# Substitutions in a nanobody modelled against a DUF2948 protein

The target was a DUF2948 domain-containing protein from Candidatus Pelagibacterales, possibly represented by only one domain. Its site comprised a patch of strands bearing nonpolar and charged side chains, together with nearby loops. All structures and binding outcomes here were computed, and none was measured experimentally.

Target sequence: MKLNAIDTEELKIIATVLQDGLIEVNDVKYLPSIRTFVVMITRFMWEEKIVNKTNYRTKAVLVFEDVLAAHARNIDQMDKAKVLELLTFNFYYNKSKNIEIELLFNNDATIKLETEVVQAKLEDQGEPWTVDEINKNNDT

Starting binder, a 113-residue nanobody: QVQLVESGGGLVQPGRSLRLSCAASGYNFSNAFMAWYRQAPGKQRELVASILLSIYTKYADSVKGRFTISRDNGKNTVYLQMNSLKPEDTAVYYCNVIDSDYWGQGTQVTVSS

Residues were numbered sequentially along each chain, without an antibody numbering scheme. Each candidate was made from, and compared with, the best design so far, called the template.

## 1. Ile55 to Met and Lys58 to Asn

Binder Ile55 was changed to Met and Lys58 to Asn, both in CDR2. Neither had assignable contacts, because the starting design could not be placed reliably on the target. The pair was computed to be neutral. This candidate's placement was also uncertain, so it revealed little about either position, and the starting design remained the template.

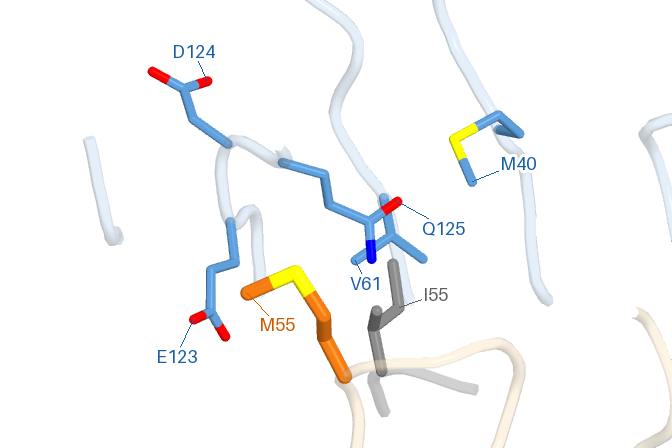
Binder Ile55 to Met with target Met40, Val61, Glu123 and Gln125, showing the old side chain in gray, the new one in orange and target residues in blue. Dashes in these pictures mark polar contacts in a single prediction; the description keeps to bonds found in a majority of the models.

## 2. Ile55 to Val and Tyr56 to Phe

In the same unplaced CDR2, binder Ile55 became Val and Tyr56 became Phe. Together they were computed to be favorable, and this candidate became the template. A defined pose emerged, with Val55 against target Glu123 and Gln125, and Phe56 against target Val61, Val63 and Lys121. Removing the tyrosine hydroxyl may have suited the ring to the nonpolar valines, although the contribution of the smaller Val55 could not be separated.

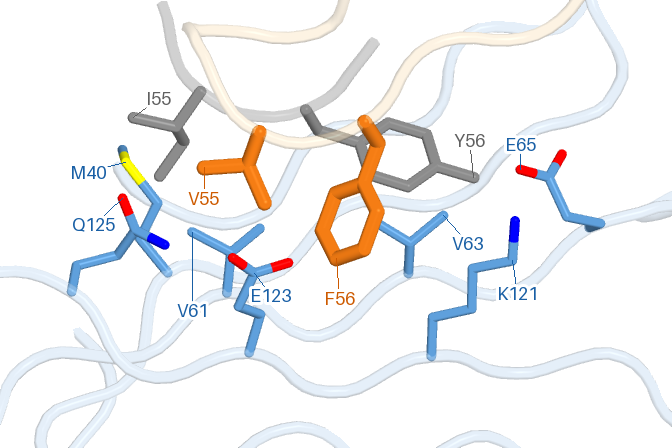
Binder Ile55 to Val and Tyr56 to Phe with target Val61, Val63, Lys121, Glu123 and Gln125.

## 3. Ile98 to Phe

Binder Ile98 in CDR3, which rested against target Leu31 and Ile34, was replaced with Phe. This substitution was computed to be strongly unfavorable, and the pose became unreliable. Since both side chains are hydrophobic, the result suggested that size or shape mattered beside these aliphatic target residues.

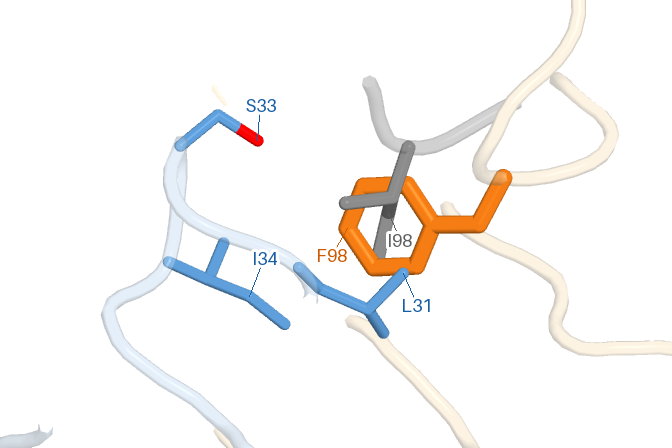
Binder Ile98 to Phe with target Leu31, Ser33 and Ile34.

## 4. Phe33 to Tyr and Ile98 to Met

Binder Phe33 in CDR1 was changed to Tyr, and Ile98 to Met. The ring had contacted target Lys29, Leu31 and Val38, while the isoleucine had contacted target Leu31 and Ile34. The combination was computed to be highly unfavorable, leaving no dependable pose. Either the added hydroxyl or the flexible, unbranched methionine could have disturbed the fit around target Leu31.

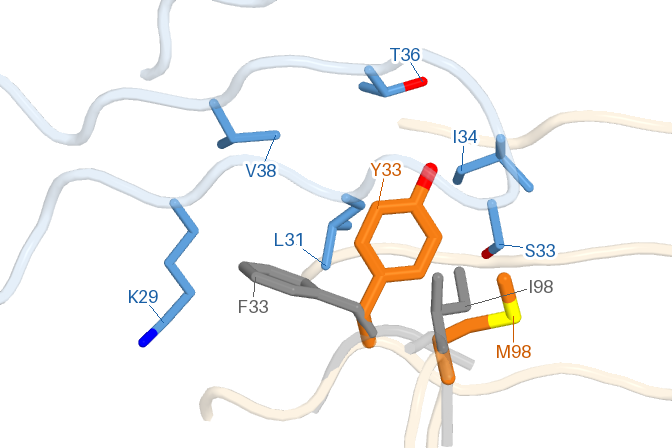
Binder Phe33 to Tyr and Ile98 to Met with target Lys29, Leu31, Ile34 and Val38.

## 5. Phe56 to Leu and Ile98 to Arg

Leu replaced binder Phe56, which lay against target Val61, Val63 and Lys121, and Arg replaced binder Ile98, next to target Leu31 and Ile34. The outcome was computed to be very unfavorable, and the binder could no longer be positioned with certainty. Reduced coverage of the valines and a charge beside nonpolar residues were both plausible causes.

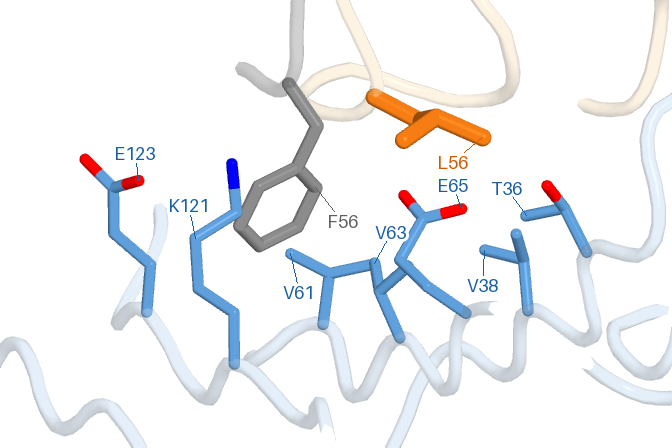
Binder Phe56 to Leu with target Val61, Val63, Lys121 and Glu123.

## 6. Leu52 to Met and Phe56 to Thr

Within CDR2, binder Leu52 was changed to Met and Phe56 to Thr. Leu52 had touched target Leu31, and Phe56 had touched target Val61, Val63 and Lys121. These substitutions were computed to be markedly unfavorable, with no trustworthy pose. A small, polar threonine probably could not replace the ring's nonpolar surface, though methionine may also have fitted poorly.

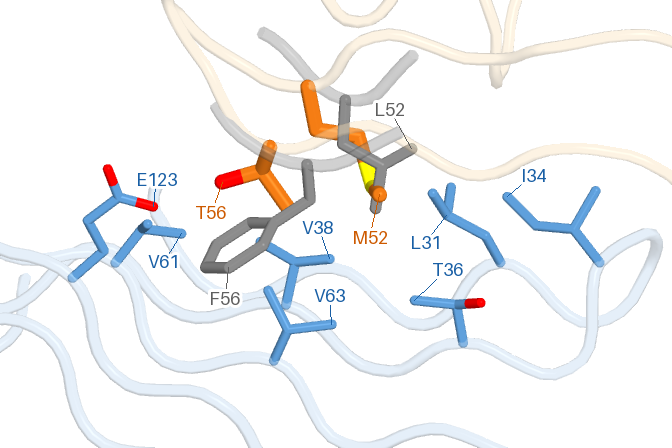
Binder Leu52 to Met and Phe56 to Thr with target Leu31, Val38, Val61 and Val63.

## 7. Ile98 to Leu and Asp99 to Lys

In CDR3, binder Ile98, beside target Leu31 and Ile34, became Leu, and Asp99 became Lys. The aspartate had lain along target Leu31, Pro32 and Ser33, hydrogen bonding to the serine's backbone and side chain. The pair was computed to be strongly unfavorable, and the placement became uncertain. Lysine's side chain cannot accept hydrogen bonds as a carboxylate does, which offered one explanation; altered branching at position 98 offered another.

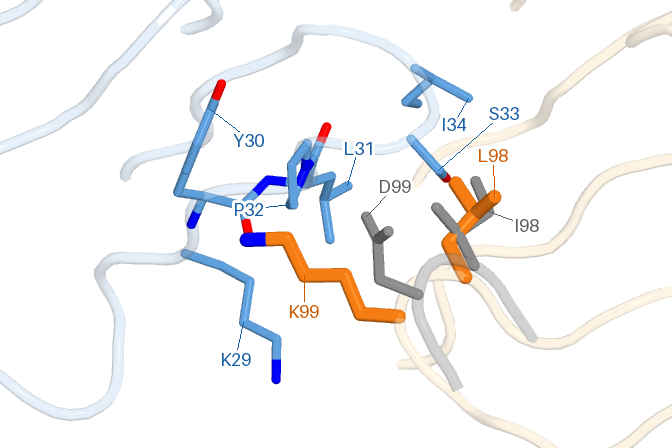
Binder Ile98 to Leu and Asp99 to Lys, superposed on the template's pose, with target Leu31, Pro32, Ser33 and Ile34.

## 8. Leu52 to Phe

Binder Leu52, the CDR2 residue touching target Leu31, was replaced with Phe. The substitution was computed to be unfavorable, and no reliable pose remained. Hydrophobicity alone thus appeared insufficient, perhaps because the rigid ring was too large for the space that leucine occupied.

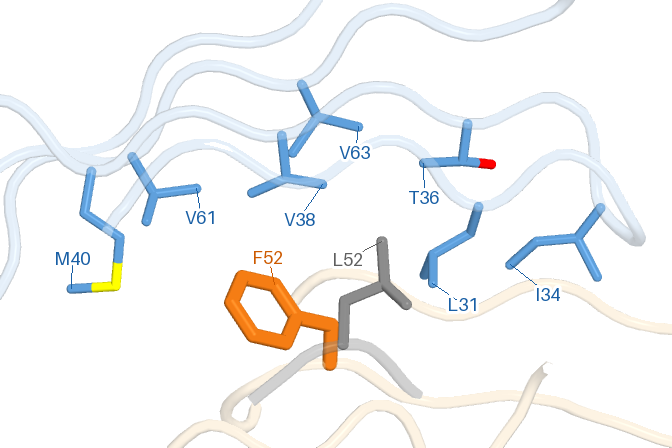
Binder Leu52 to Phe with target Leu31, Ile34, Thr36 and Val38.

## 9. Asn28 to Thr and Leu53 to Arg

Binder Asn28 in CDR1, which made no consistent contact, was changed to Thr. Binder Leu53 in CDR2, which met target Met40 and Val61, was changed to Arg. Their joint effect was computed to be neutral, and the template was retained. Thr28 likewise had no persistent partner, while Arg53 kept target Met40 but lost Val61. Arginine's aliphatic stem may have partly stood in for leucine.

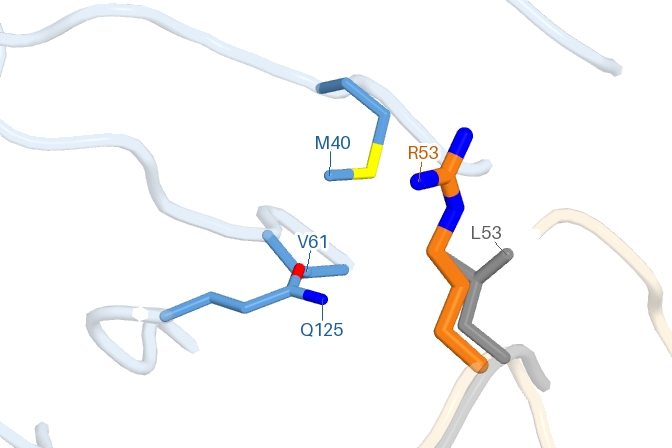
Binder Leu53 to Arg with target Met40, Val61 and Gln125.

## 10. Asp99 to Phe

Phe was introduced in place of binder Asp99, the CDR3 residue that adjoined target Leu31 and Pro32 and hydrogen bonded to Ser33. This change was computed to be highly unfavorable, and the complex lost its defined arrangement. Like lysine earlier, phenylalanine could not reproduce the carboxylate's hydrogen bonds, suggesting that these helped hold CDR3 against the target loop.

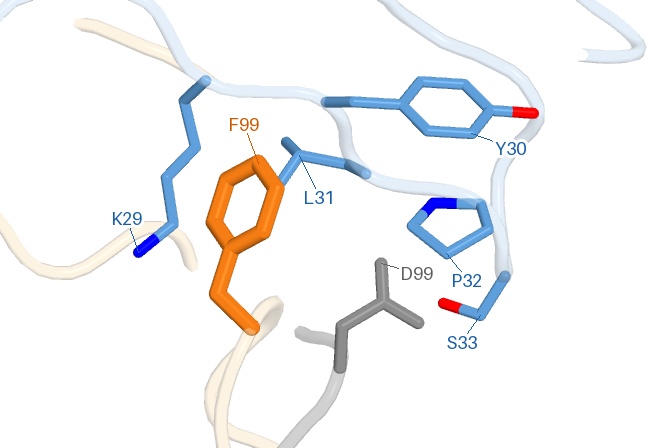
Binder Asp99 to Phe, superposed on the template's pose, with target Leu31, Pro32 and Ser33.

## 11. Phe33 to Gln and Ser100 to Thr

Binder Phe33 in CDR1 became Gln, and Ser100 in CDR3 became Thr. The ring had contacted target Lys29, Leu31 and Val38, whereas the serine had no regular partner. The pair was computed to be strongly favorable, and the candidate became the template.

Gln33 retained only target Leu31, and Thr100 stayed clear of the interface. Elsewhere, binder Leu53 gained target Val38 and Val39, binder Val55 lost target Glu123, and binder Phe56 lost target Lys121. Removing the bulky ring may have let CDR2 settle differently on the strands, but neither substitution was examined alone.

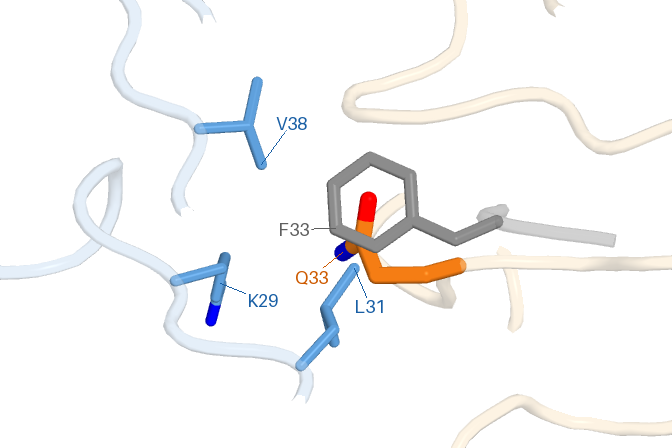
Binder Phe33 to Gln with target Lys29, Leu31 and Val38.

## 12. Asn31 to Phe and Phe56 to Leu

Binder Asn31 in CDR1, which only grazed target Asn26, was changed to Phe. Binder Phe56, now resting on target Val61 and Val63, was changed to Leu. The result was computed to be very unfavorable, without a credible pose. A large hydrophobic group may have been ill suited to the site's polar edge, or leucine may have covered the valines inadequately.

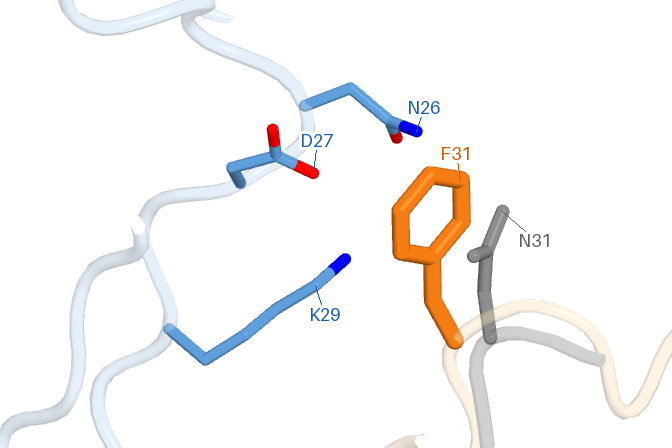
Binder Asn31 to Phe, superposed on the template's pose, with target Asn26, Asp27 and Lys29.

## 13. Leu53 to Arg and Phe56 to Leu

Arg replaced binder Leu53, which in this template contacted target Lys29, Val38, Val39 and Met40. Leu replaced binder Phe56 over target Val61 and Val63. Together these were computed to be markedly unfavorable, and the pose was no longer well defined. Arg53 had been tolerated in candidate 9, which cast suspicion on losing the ring. However, position 53 had since acquired new neighbors, including a lysine, that might have suited arginine less.

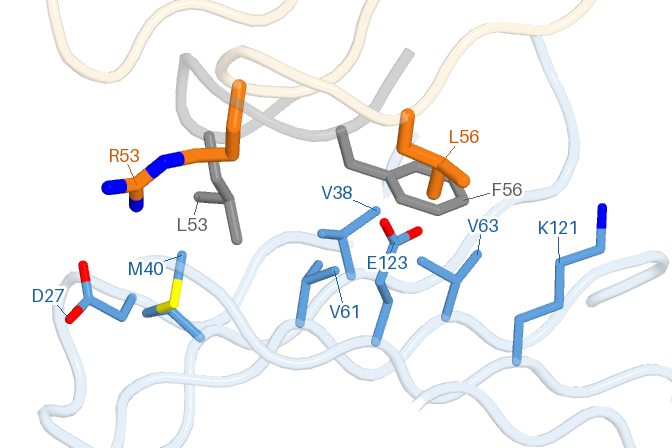
Binder Leu53 to Arg and Phe56 to Leu with target Val38, Met40, Val61 and Val63.

## 14. Asn31 to Ile and Leu52 to Glu

Binder Asn31, in marginal contact with target Asn26, became Ile. Binder Leu52, now nestled against target Leu31, Ile34 and Val38, became Glu. The combination was computed to be strongly unfavorable and gave no dependable placement. Burying a carboxylate among aliphatic side chains would be expected to be costly, although Ile31 could also have contributed.

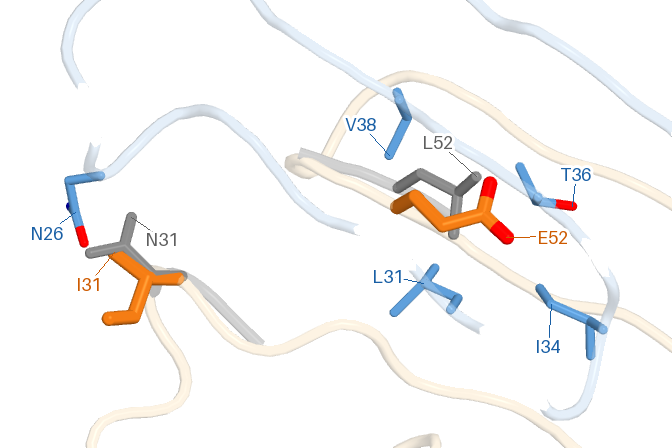
Binder Asn31 to Ile and Leu52 to Glu with target Asn26, Leu31, Ile34 and Val38.

## 15. Leu53 to Ile

Binder Leu53, which lay against target Lys29, Val38, Val39 and Met40, was exchanged for its isomer Ile. The substitution was computed to be highly unfavorable, although a defined pose persisted.

Ile53 kept target Val38 and Met40 and reached Val61, but lost Lys29 and Val39. Binder Leu52 traded target Leu31 for Val63, while binder Val55 and Phe56 regained target Glu123 and Lys121, respectively. Branching closer to the backbone may have shifted CDR2, partly undoing the arrangement reached in candidate 11.

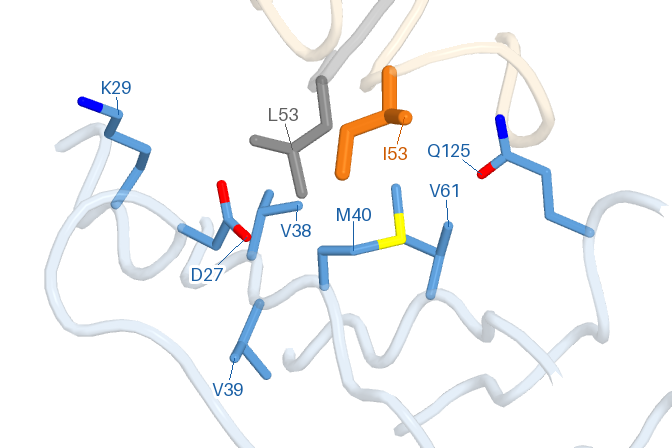
Binder Leu53 to Ile with target Lys29, Val38, Val39, Met40 and Val61.

## 16. Leu52 to Ala and Ile98 to Phe

Binder Leu52 was shortened to Ala, and Ile98 was enlarged to Phe. Both had contacted target Leu31 and Ile34, and Leu52 had also reached target Val38. The pair was computed to be very unfavorable, with the binder's position unresolved. Phe98 alone had been detrimental in an earlier template, and removing neighboring bulk evidently did not compensate.

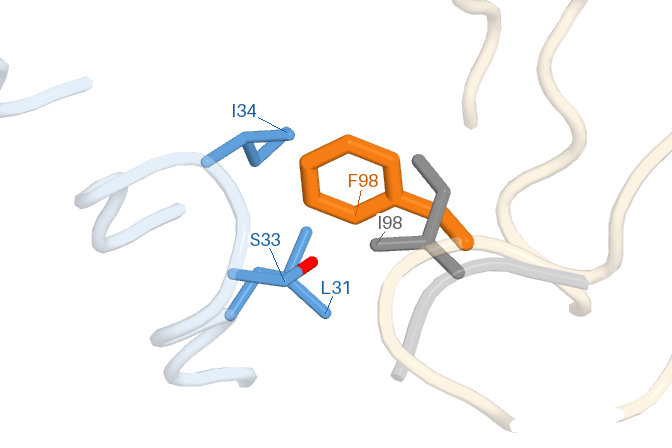
Binder Ile98 to Phe, superposed on the template's pose, with target Leu31, Ser33 and Ile34.

## 17. Ser50 to Gly

Binder Ser50 in CDR2, which had no sustained contact with the target, was replaced with Gly. This substitution was computed to be favorable and was carried into the template. Gly50 made no consistent contact either, but binder Phe56 recovered its contact with target Lys121. Direct contacts did not explain the gain; extra room or backbone freedom may have helped CDR2 adjust.

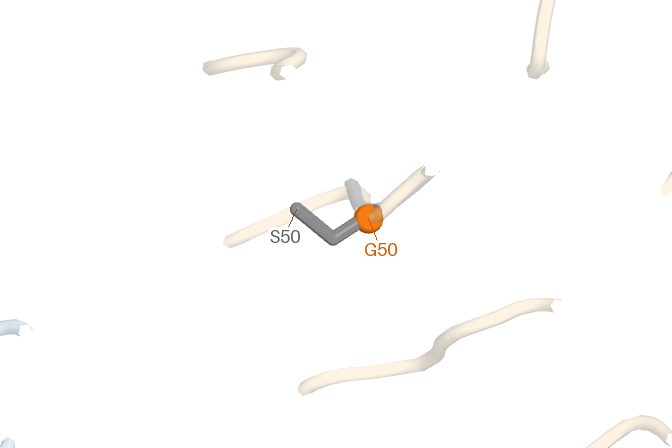
Binder Ser50 to Gly, with no target residue near enough to be drawn.

## 18. Asn31 to Leu and Ile98 to Asn

Binder Asn31, which brushed target Asn26 and Lys29, was changed to Leu. Binder Ile98, still against target Leu31 and Ile34, was changed to Asn. The exchange was computed to be strongly unfavorable, and no reliable pose was obtained. It placed a nonpolar group at a polar edge and a polar group at a nonpolar contact, and either mismatch could have been responsible.

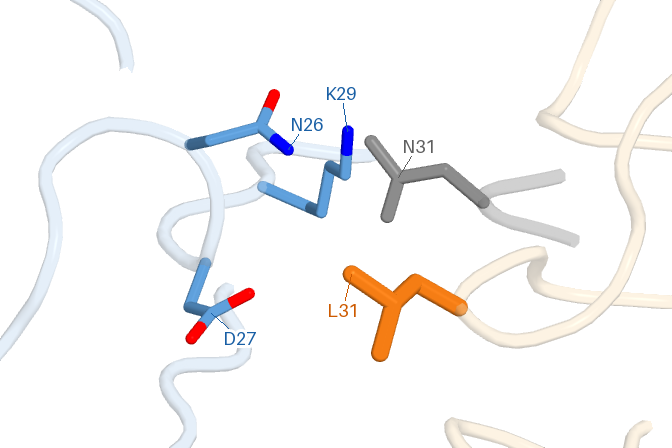
Binder Asn31 to Leu with target Asn26, Asp27 and Lys29.

## Final design and predicted preferences

Candidate 17 was the best design overall. It carried Phe33 to Gln, Ser50 to Gly, Ile55 to Val, Tyr56 to Phe and Ser100 to Thr. It was computed to be far more favorable than the start, with a well-defined predicted interface.

Final binder: QVQLVESGGGLVQPGRSLRLSCAASGYNFSNAQMAWYRQAPGKQRELVAGILLSVFTKYADSVKGRFTISRDNGKNTVYLQMNSLKPEDTAVYYCNVIDTDYWGQGTQVTVSS

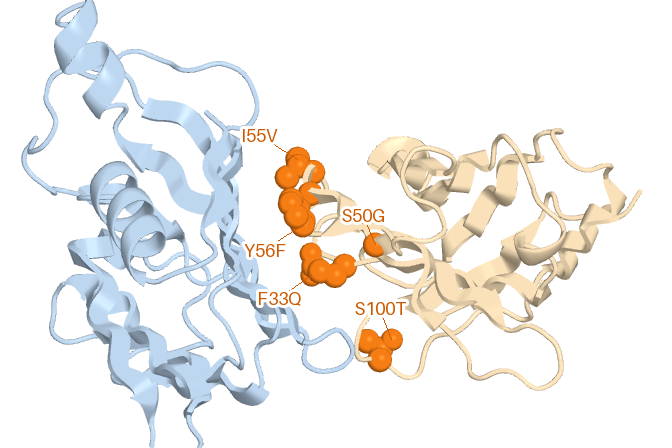
The final complex, with the target in pale blue, the binder in pale orange and side chains that differ from the start as orange spheres.

The predictions favored closely fitting aliphatic side chains on the target's nonpolar surface. Binder Leu52 met target Leu31 and Val38, binder Ile98 met target Leu31 and Ile34, and framework Leu47 also touched target Ile34. Binder Leu53 spanned target Lys29, Val38, Val39 and Met40. An aromatic ring appeared preferred at binder position 56, over target Val61, Val63, Lys121 and Glu123, with binder Val55 alongside on target Gln125. Every candidate lacking that ring fared much worse, though each carried a second substitution.

Among polar contacts, the predictions favored a short hydrogen-bond acceptor, binder Asp99, at target Ser33. Binder Lys58 hydrogen bonded to target Thr36 and formed a salt bridge with target Glu65, but was never varied in a well-defined complex. Reduced bulk also appeared useful, with Gly at binder position 50 and, in combination with Thr100, Gln33 beside target Lys29 and Leu31.

The clearest substitutions to avoid were Phe at binder positions 52, 98 and 99, and Ile at 53. Paired substitutions argued more tentatively against hydrophobic residues at binder position 31 and against polar or charged ones at 52 and 98. Overall, the predictions favored preserving the shape of the nonpolar contacts and the hydrogen bonds to the target loop over adding hydrophobic bulk.